Student: The target is a GntR family transcriptional regulator from Porphyromonas.

Target sequence: MNPMQPQSIFLQVIERIHNGILSGIYKVGTRIPSVRDMAARLEVNPNTIVKAYDRLIAAGLIESRPGVGNYIREGAIEIVTQERQKRFYNEILPAVAKEMKLLNIPYERVLEHLRHDLDRTMITKGV

Starting binder: MTEAERAFKRGVIRAISRKLRRLEDELFKMLDNPAVMASPEGQRRNEELLEQNAEAEAELDALFDSGFYAGLSDDEIDEAAAA

The predicted pose of the binder on its target:
Amino acid sequence: MNPMQPQSIFLQVIERIHNGILSGIYKVGTRIPSVRDMAARLEVNPNTIVKAYDRLIAAGLIESRPGVGNYIREGAIEIVTQERQKRFYNEILPAVAKEMKLLNIPYERVLEHLRHDLDRTMITKGV
Amino acid sequence: MTEAERAFKRGVIRAISRKLRRLEDELFKMLDNPAVMASPEGQRRNEELLEQNAEAEAELDALFDSGFYAGLSDDEIDEAAAA
Repeated sequence: MNPMQPQSIFLQVIERIHNGILSGIYKVGTRIPSVRDMAARLEVNPNTIVKAYDRLIAAGLIESRPGVGNYIREGAIEIVTQERQKRFYNEILPAVAKEMKLLNIPYERVLEHLRHDLDRTMITKGV
Repeated sequence: MTEAERAFKRGVIRAISRKLRRLEDELFKMLDNPAVMASPEGQRRNEELLEQNAEAEAELDALFDSGFYAGLSDDEIDEAAAA
């Protein structure tokens, strides 16, 4: 996700489900909300959810089980992780480098800020 | 199956589904708040919510596996879950 720009509703749905998979909210082998339920929950057009779910099925992240619903497929975590890493290296880091050059931000200062930010999110030592 | 039995089964689906929706909403709100996720209290609350969510999912799956919903159409199940 590019934090500098708002995303379309369709992409926001996709990102929510990707984040749910990576964070453990949606576990492999468990059910995700139906199209109707998700549309009501997010207050969006059901056709938008249909498009999002179709894309997730095509990407191998979810599968339909007749009479029961849609489930997170085995391997979904790996697929999302690889996609997000590709986006990180191909899009996010180049955008950061461009801004660093424009603003003359030293490499060392960026490393210091990243170290600080990562240490904040790892409060409990030995975990 | 009687209409009373059908209504009872739809009510069970609705109650569990509503619980899952509340848990998911809270989990996603926490995920979107870096300060909360960095704190020990936030991390423990997140783990508690993930456990509750897993328990509710397991409860729903057990009902499906037991045949509790036999006699309800797919549309009836989906409508109850979405309500």

Tutor: All structures and binding effects here are computed predictions, not measurements.

Student: Binder E24 hydrogen-bonds to target Y26 and forms a salt bridge with R41, while binder F28 rests against target R16, G20, I25 and Y26. Is the interaction likely to be reinforced by E24V with F28D?

Tutor: No, likely undermined, and the variant cannot be placed on the target with confidence. Valine cannot make those polar bonds, and aspartate puts a charge where a large ring sat, so either replacement could be responsible.

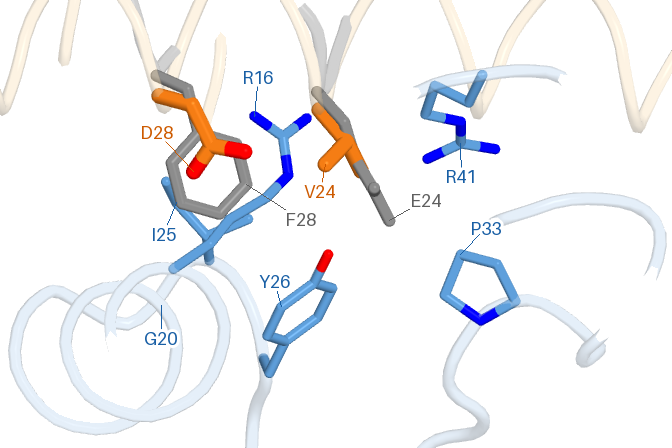
F28D and E24V are overlaid on the parent pose near target R16, I25, Y26 and R41, with old side chains gray, new ones orange and target residues blue. In every panel, a dashed line is a polar contact in that particular model; only those that persist from model to model count as bonds in the text.

Student: Binder E57 only grazes target R31, as binder E79 does target R36. With E57Q and E79V, what happens to binding?

Tutor: Predicted binding increases greatly. Q57 lies against target T30 and hydrogen-bonds to the R31 backbone, while V79 meets target R36. Close fit may matter more here than loosely placed opposite charges. This variant becomes the parent sequence, on which further replacements are made.

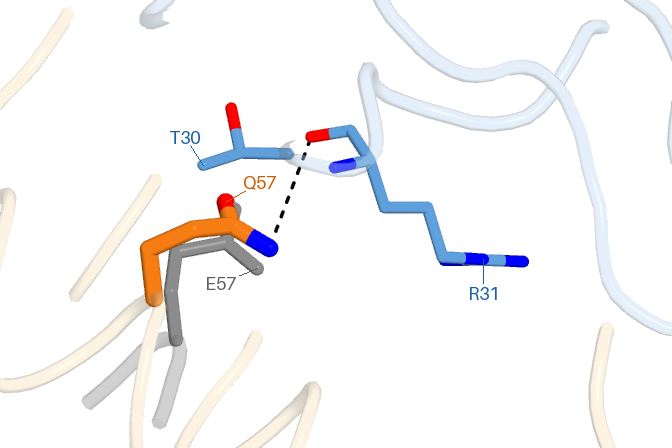
E57Q is shown beside target T30 and R31.

Student: Binder A54 hardly reaches target K27, and binder D74 just brushes target G67. Does binding survive A54G and D74K intact?

Tutor: Yes, and it is predicted to improve. G54 remains marginal, but K74 settles against target G67, perhaps thanks to lysine's longer reach. Neither replacement is tested alone, and both enter the parent sequence.

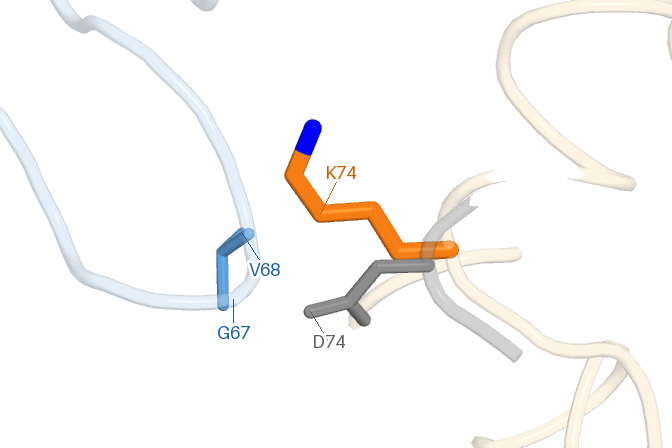
D74K is shown beside target G67 and V68.

Student: In the binder's fourth helix, D75 forms a salt bridge with target R36, and D78 leans on the same arginine. Are D75S and D78L likely to reinforce the interaction?

Tutor: No, they likely undermine it severely, and no reliable bound arrangement emerges. Removing both carboxylates probably sacrifices attraction to this positively charged patch.

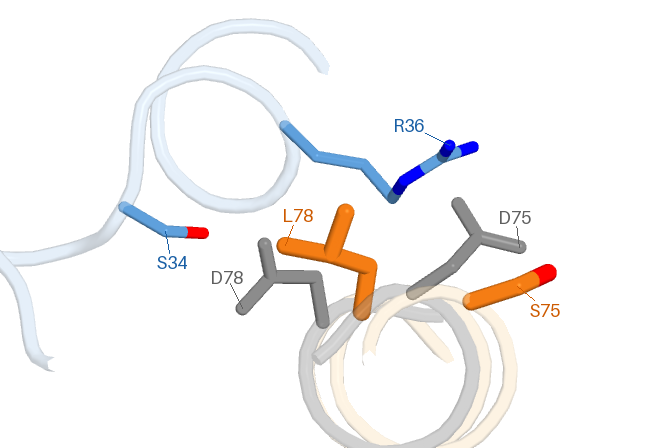
D78L and D75S are overlaid on the parent pose near target S34 and R36.

Student: Binder L50 touches target I25, and binder K74 touches target G67. What happens to binding with L50I and K74R?

Tutor: Predicted binding decreases sharply, and the binder's position becomes uncertain. Isoleucine branches nearer the backbone than leucine and may fit poorly against target I25, though K74R could also contribute.

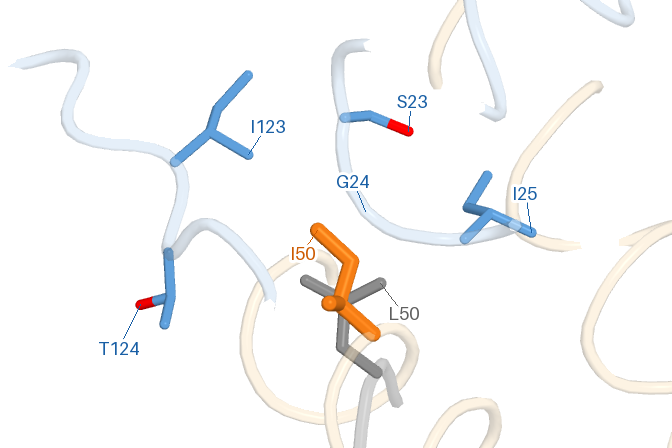
L50I is shown near target S23, G24 and I25.

Student: In the first helix, binder R21 pairs with target D37 and lies against the like-charged R41, while binder L27 contacts target I25. Does binding survive R21Y and L27M intact?

Tutor: No, it is predicted to weaken greatly. Y21 still touches target R41 and M27 still touches target I25, but the salt bridge is gone. That loss is a plausible cause, although methionine's share is unknown.

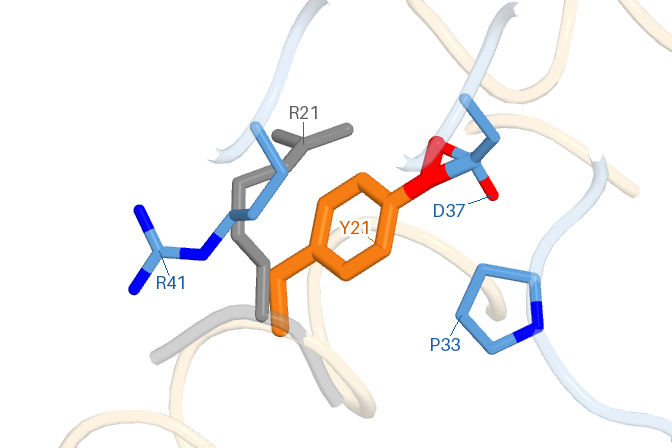
R21Y is shown with target P33, D37 and R41.

Student: Starting again from binder R21 paired with target D37, and binder K74 on target G67, are R21N and K74R likely to reinforce the interaction?

Tutor: No, they likely undermine it. N21 hydrogen-bonds to target D37 and R41, while R74 contacts target G67 and V68 but approaches the positive R31. Neutral hydrogen bonds may not repay the lost salt bridge, and repulsion may add to the cost.

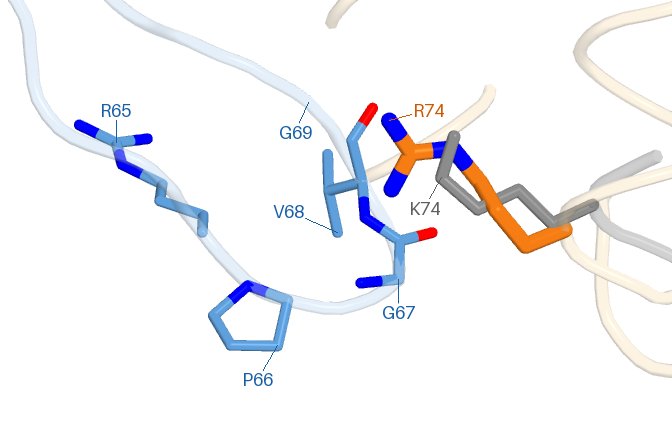
K74R is shown along target R65 through G69.

Student: In the third helix, binder Q57 touches target T30 and bonds to the R31 backbone, and binder F64 rests on R31 too. What do Q57D and F64Q do to binding?

Tutor: Modelled binding decreases steeply, leaving no trustworthy pose. Aspartate is shorter and cannot donate a hydrogen bond as glutamine can, while Q64 lacks a flat ring to lay against arginine. Either loss could matter.

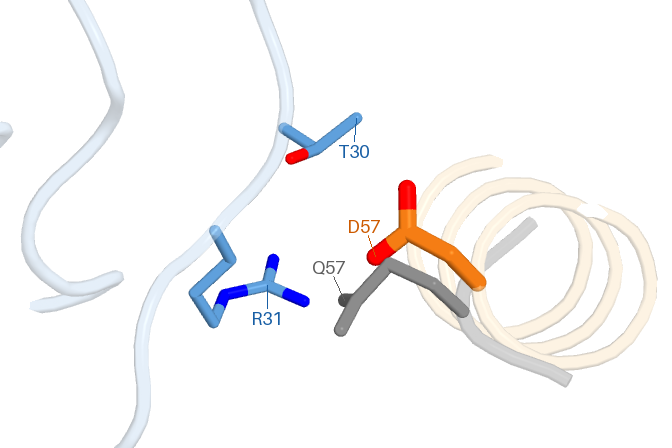
Q57D is overlaid on the parent pose near target T30 and R31.

Student: Binder V79 and A82 both sit against target R36. Does binding survive V79E and A82T intact?

Tutor: Yes, it is predicted to stay about the same, and the parent sequence is kept. E79 scarcely meets target R36, while T82 reaches target R36, D37 and A40. Either valine contributes little, or threonine makes up for its loss.

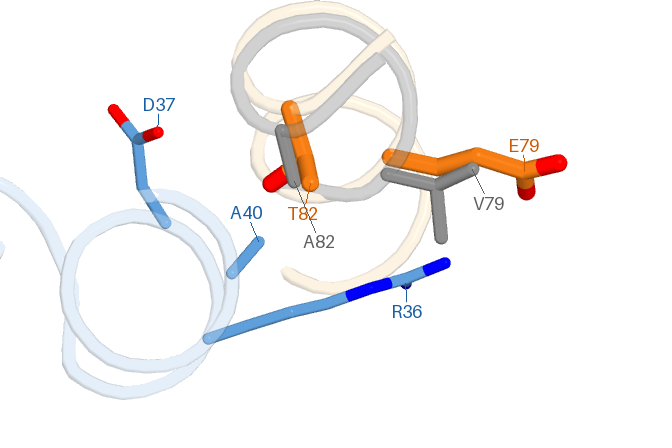
A82T and V79E are shown with target R36, D37 and A40.

Student: Binder L20 only skims target R41, and binder D75 pairs with target R36. Is the interaction likely to be reinforced by L20F and D75K?

Tutor: No, likely much undermined. The binder shifts, F20 meets target R31, and K75 finds no steady partner. Binder D25 gains a salt bridge to target R41, but binder E24, F64 and K74 lose their packing against target I25, R31 and G67, respectively. Charge reversal beside an arginine, the bulky new ring, or both may drive the shift.

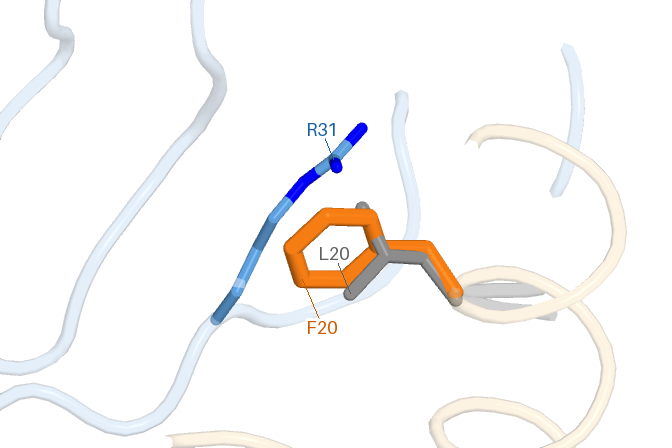
L20F is shown near target R31, with the parent binder overlaid on the variant's pose.

Student: Binder E24 touches target I25 and Y26, hydrogen-bonds to Y26 and forms a salt bridge with R41. What happens to binding with E24D alone?

Tutor: Predicted binding decreases greatly, with no dependable placement on the target. The charge is unchanged, so the side chain, one carbon shorter, probably falls short of its partners.

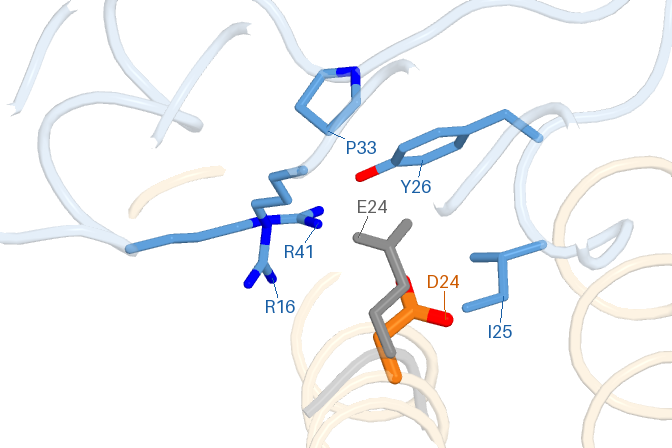
E24D is overlaid on the parent pose near target I25, Y26 and R41.

Student: Binder D78 lies against target R36. Does binding survive D78V intact?

Tutor: No, it weakens markedly in the prediction. V78 hardly reaches that arginine, binder V79 loses it too, and binder Q57 loses its bond to the target R31 backbone. Aspartate seems to suit this basic surface and help keep other contacts aligned.

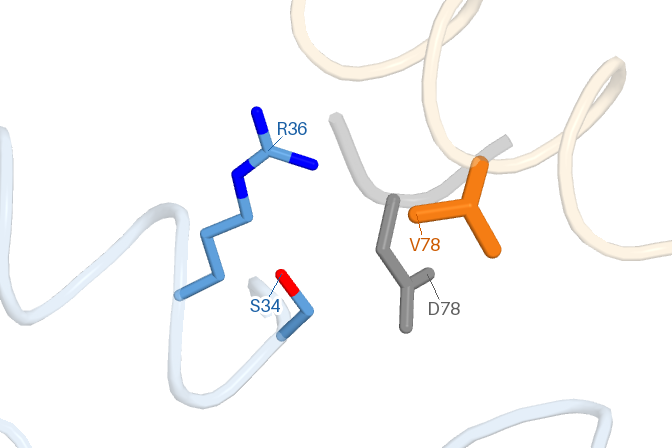
D78V is shown beside target S34 and R36.

Student: Returning to binder E24, which engages target I25, Y26 and R41, is E24Q likely to reinforce the interaction?

Tutor: Yes, it likely does. Q24 stays against target I25 and hydrogen-bonds to R41, though the salt bridge and Y26 contacts disappear. Alongside E24D, this suggests that length and hydrogen bonding matter more than charge; a neutral amide may also be easier to bury. E24Q joins the parent sequence.

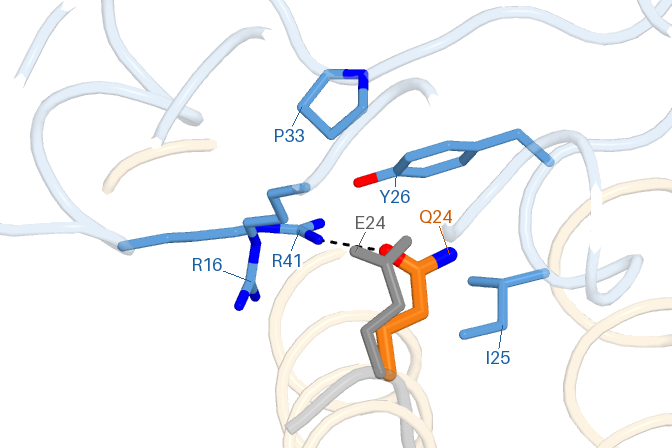
E24Q is shown with target I25, Y26 and R41.

Student: Binder L27 touches target I25, and binder A82 now touches target R36 and D37. What happens to binding with L27A and A82Q?

Tutor: Computed binding decreases substantially. A27 still meets target I25, and Q82 meets target R36 and A40. However, binder Q57 loses its backbone bond, and binder D78 loses the parent's salt bridge to target R31 and contact with S34. Less bulk at one site and more at the other may unsettle the fit.

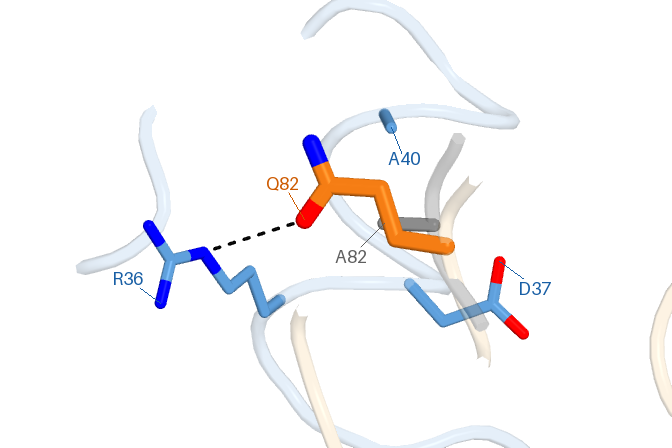
A82Q is shown with target R36, D37 and A40.

Student: Binder F28 covers target R16, G20, I25 and Y26, while binder A81 just brushes target D37. Does binding survive F28M and A81F intact?

Tutor: No, it is expected to weaken greatly. M28 keeps those neighbours except G20, and F81 meets target R31. Binder D78 and V79 come away from target S34 and R36, respectively. Methionine may fill the site less well, or the added ring may disturb the fourth helix.

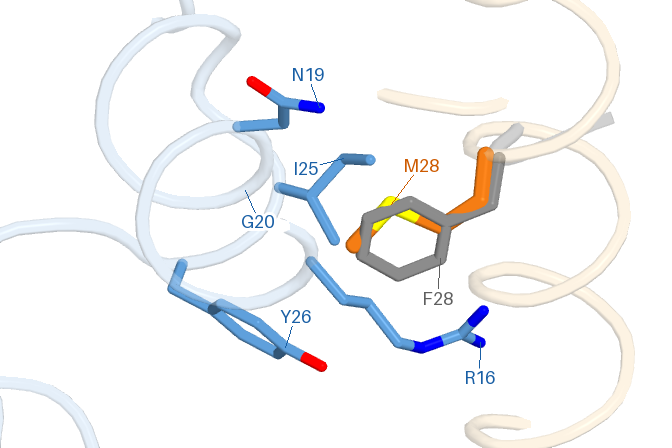
F28M is shown with target R16, G20, I25 and Y26.

Student: With binder F28 in that same site and binder R21 paired with target D37, are R21Y and F28L likely to reinforce the interaction?

Tutor: No, they likely undermine it badly. Y21 touches target R41 but loses the salt bridge, and L28 gains target N19 while losing G20 and Y26. Binder L31 moves from target S23 to N19. Target R41 trades its hydrogen bond with binder Q24 for one with the binder A81 backbone, and sits near the like-charged binder R18. The missing bridge and poorer filling could both contribute.

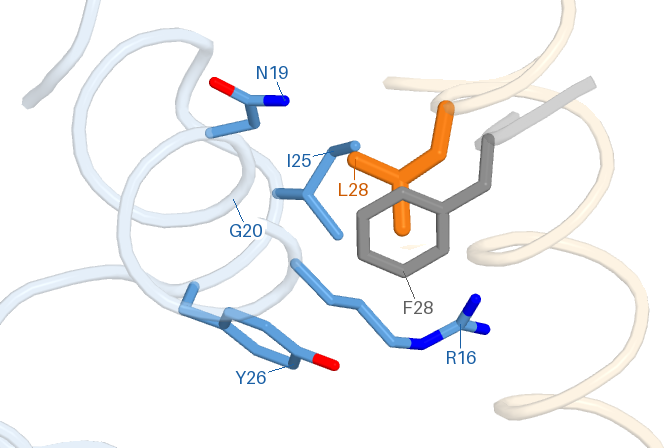
F28L is shown with target R16, N19, G20, I25 and Y26.

Student: Which design comes out best overall?

Tutor: The one carrying E24Q, A54G, E57Q, D74K and E79V, which is predicted to bind far better than the starting binder.

Final binder: MTEAERAFKRGVIRAISRKLRRLQDELFKMLDNPAVMASPEGQRRNEELLEQNGEAQAELDALFDSGFYAGLSKDEIDVAAAA

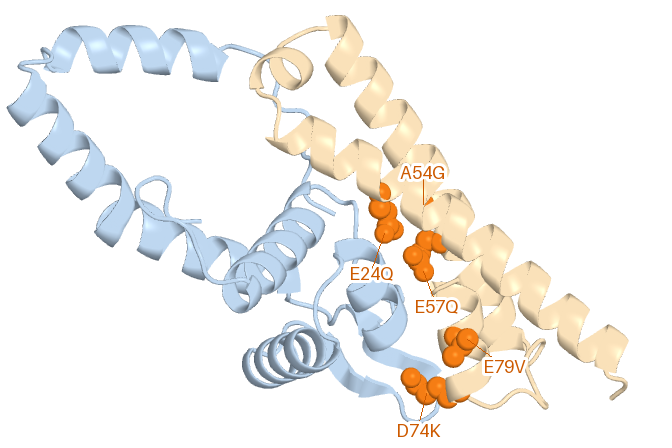
The final complex shows the target in pale blue and the binder in pale orange, with side chains that differ from the start as orange spheres.

Student: What does this target want from a binder?

Tutor: The predictions favor hydrophobic cover around target I25, supplied by binder F28, L27 and L50. Beside it, they favor a long, neutral hydrogen-bonding side chain at binder position 24, and arginine at 21 to pair with target D37. Binder D25 also pairs with target R16, and binder N53 bonds to the target I25 backbone, though neither is varied.

Around target R31 and R36, they favor a binder amide at 57, an aromatic ring at 64 and aspartates at 75 and 78, with lysine at 74 reaching target G67. Binder positions 79 and 82 appear to allow some variation.

They argue most directly against shortening binder residue 24 or putting valine at 78. Paired replacements, where blame is less certain, also discourage removing the rings at 28 and 64, giving up the salt bridges at 21 and 75, or assuming that a similar side chain will do at 27, 50 or 74.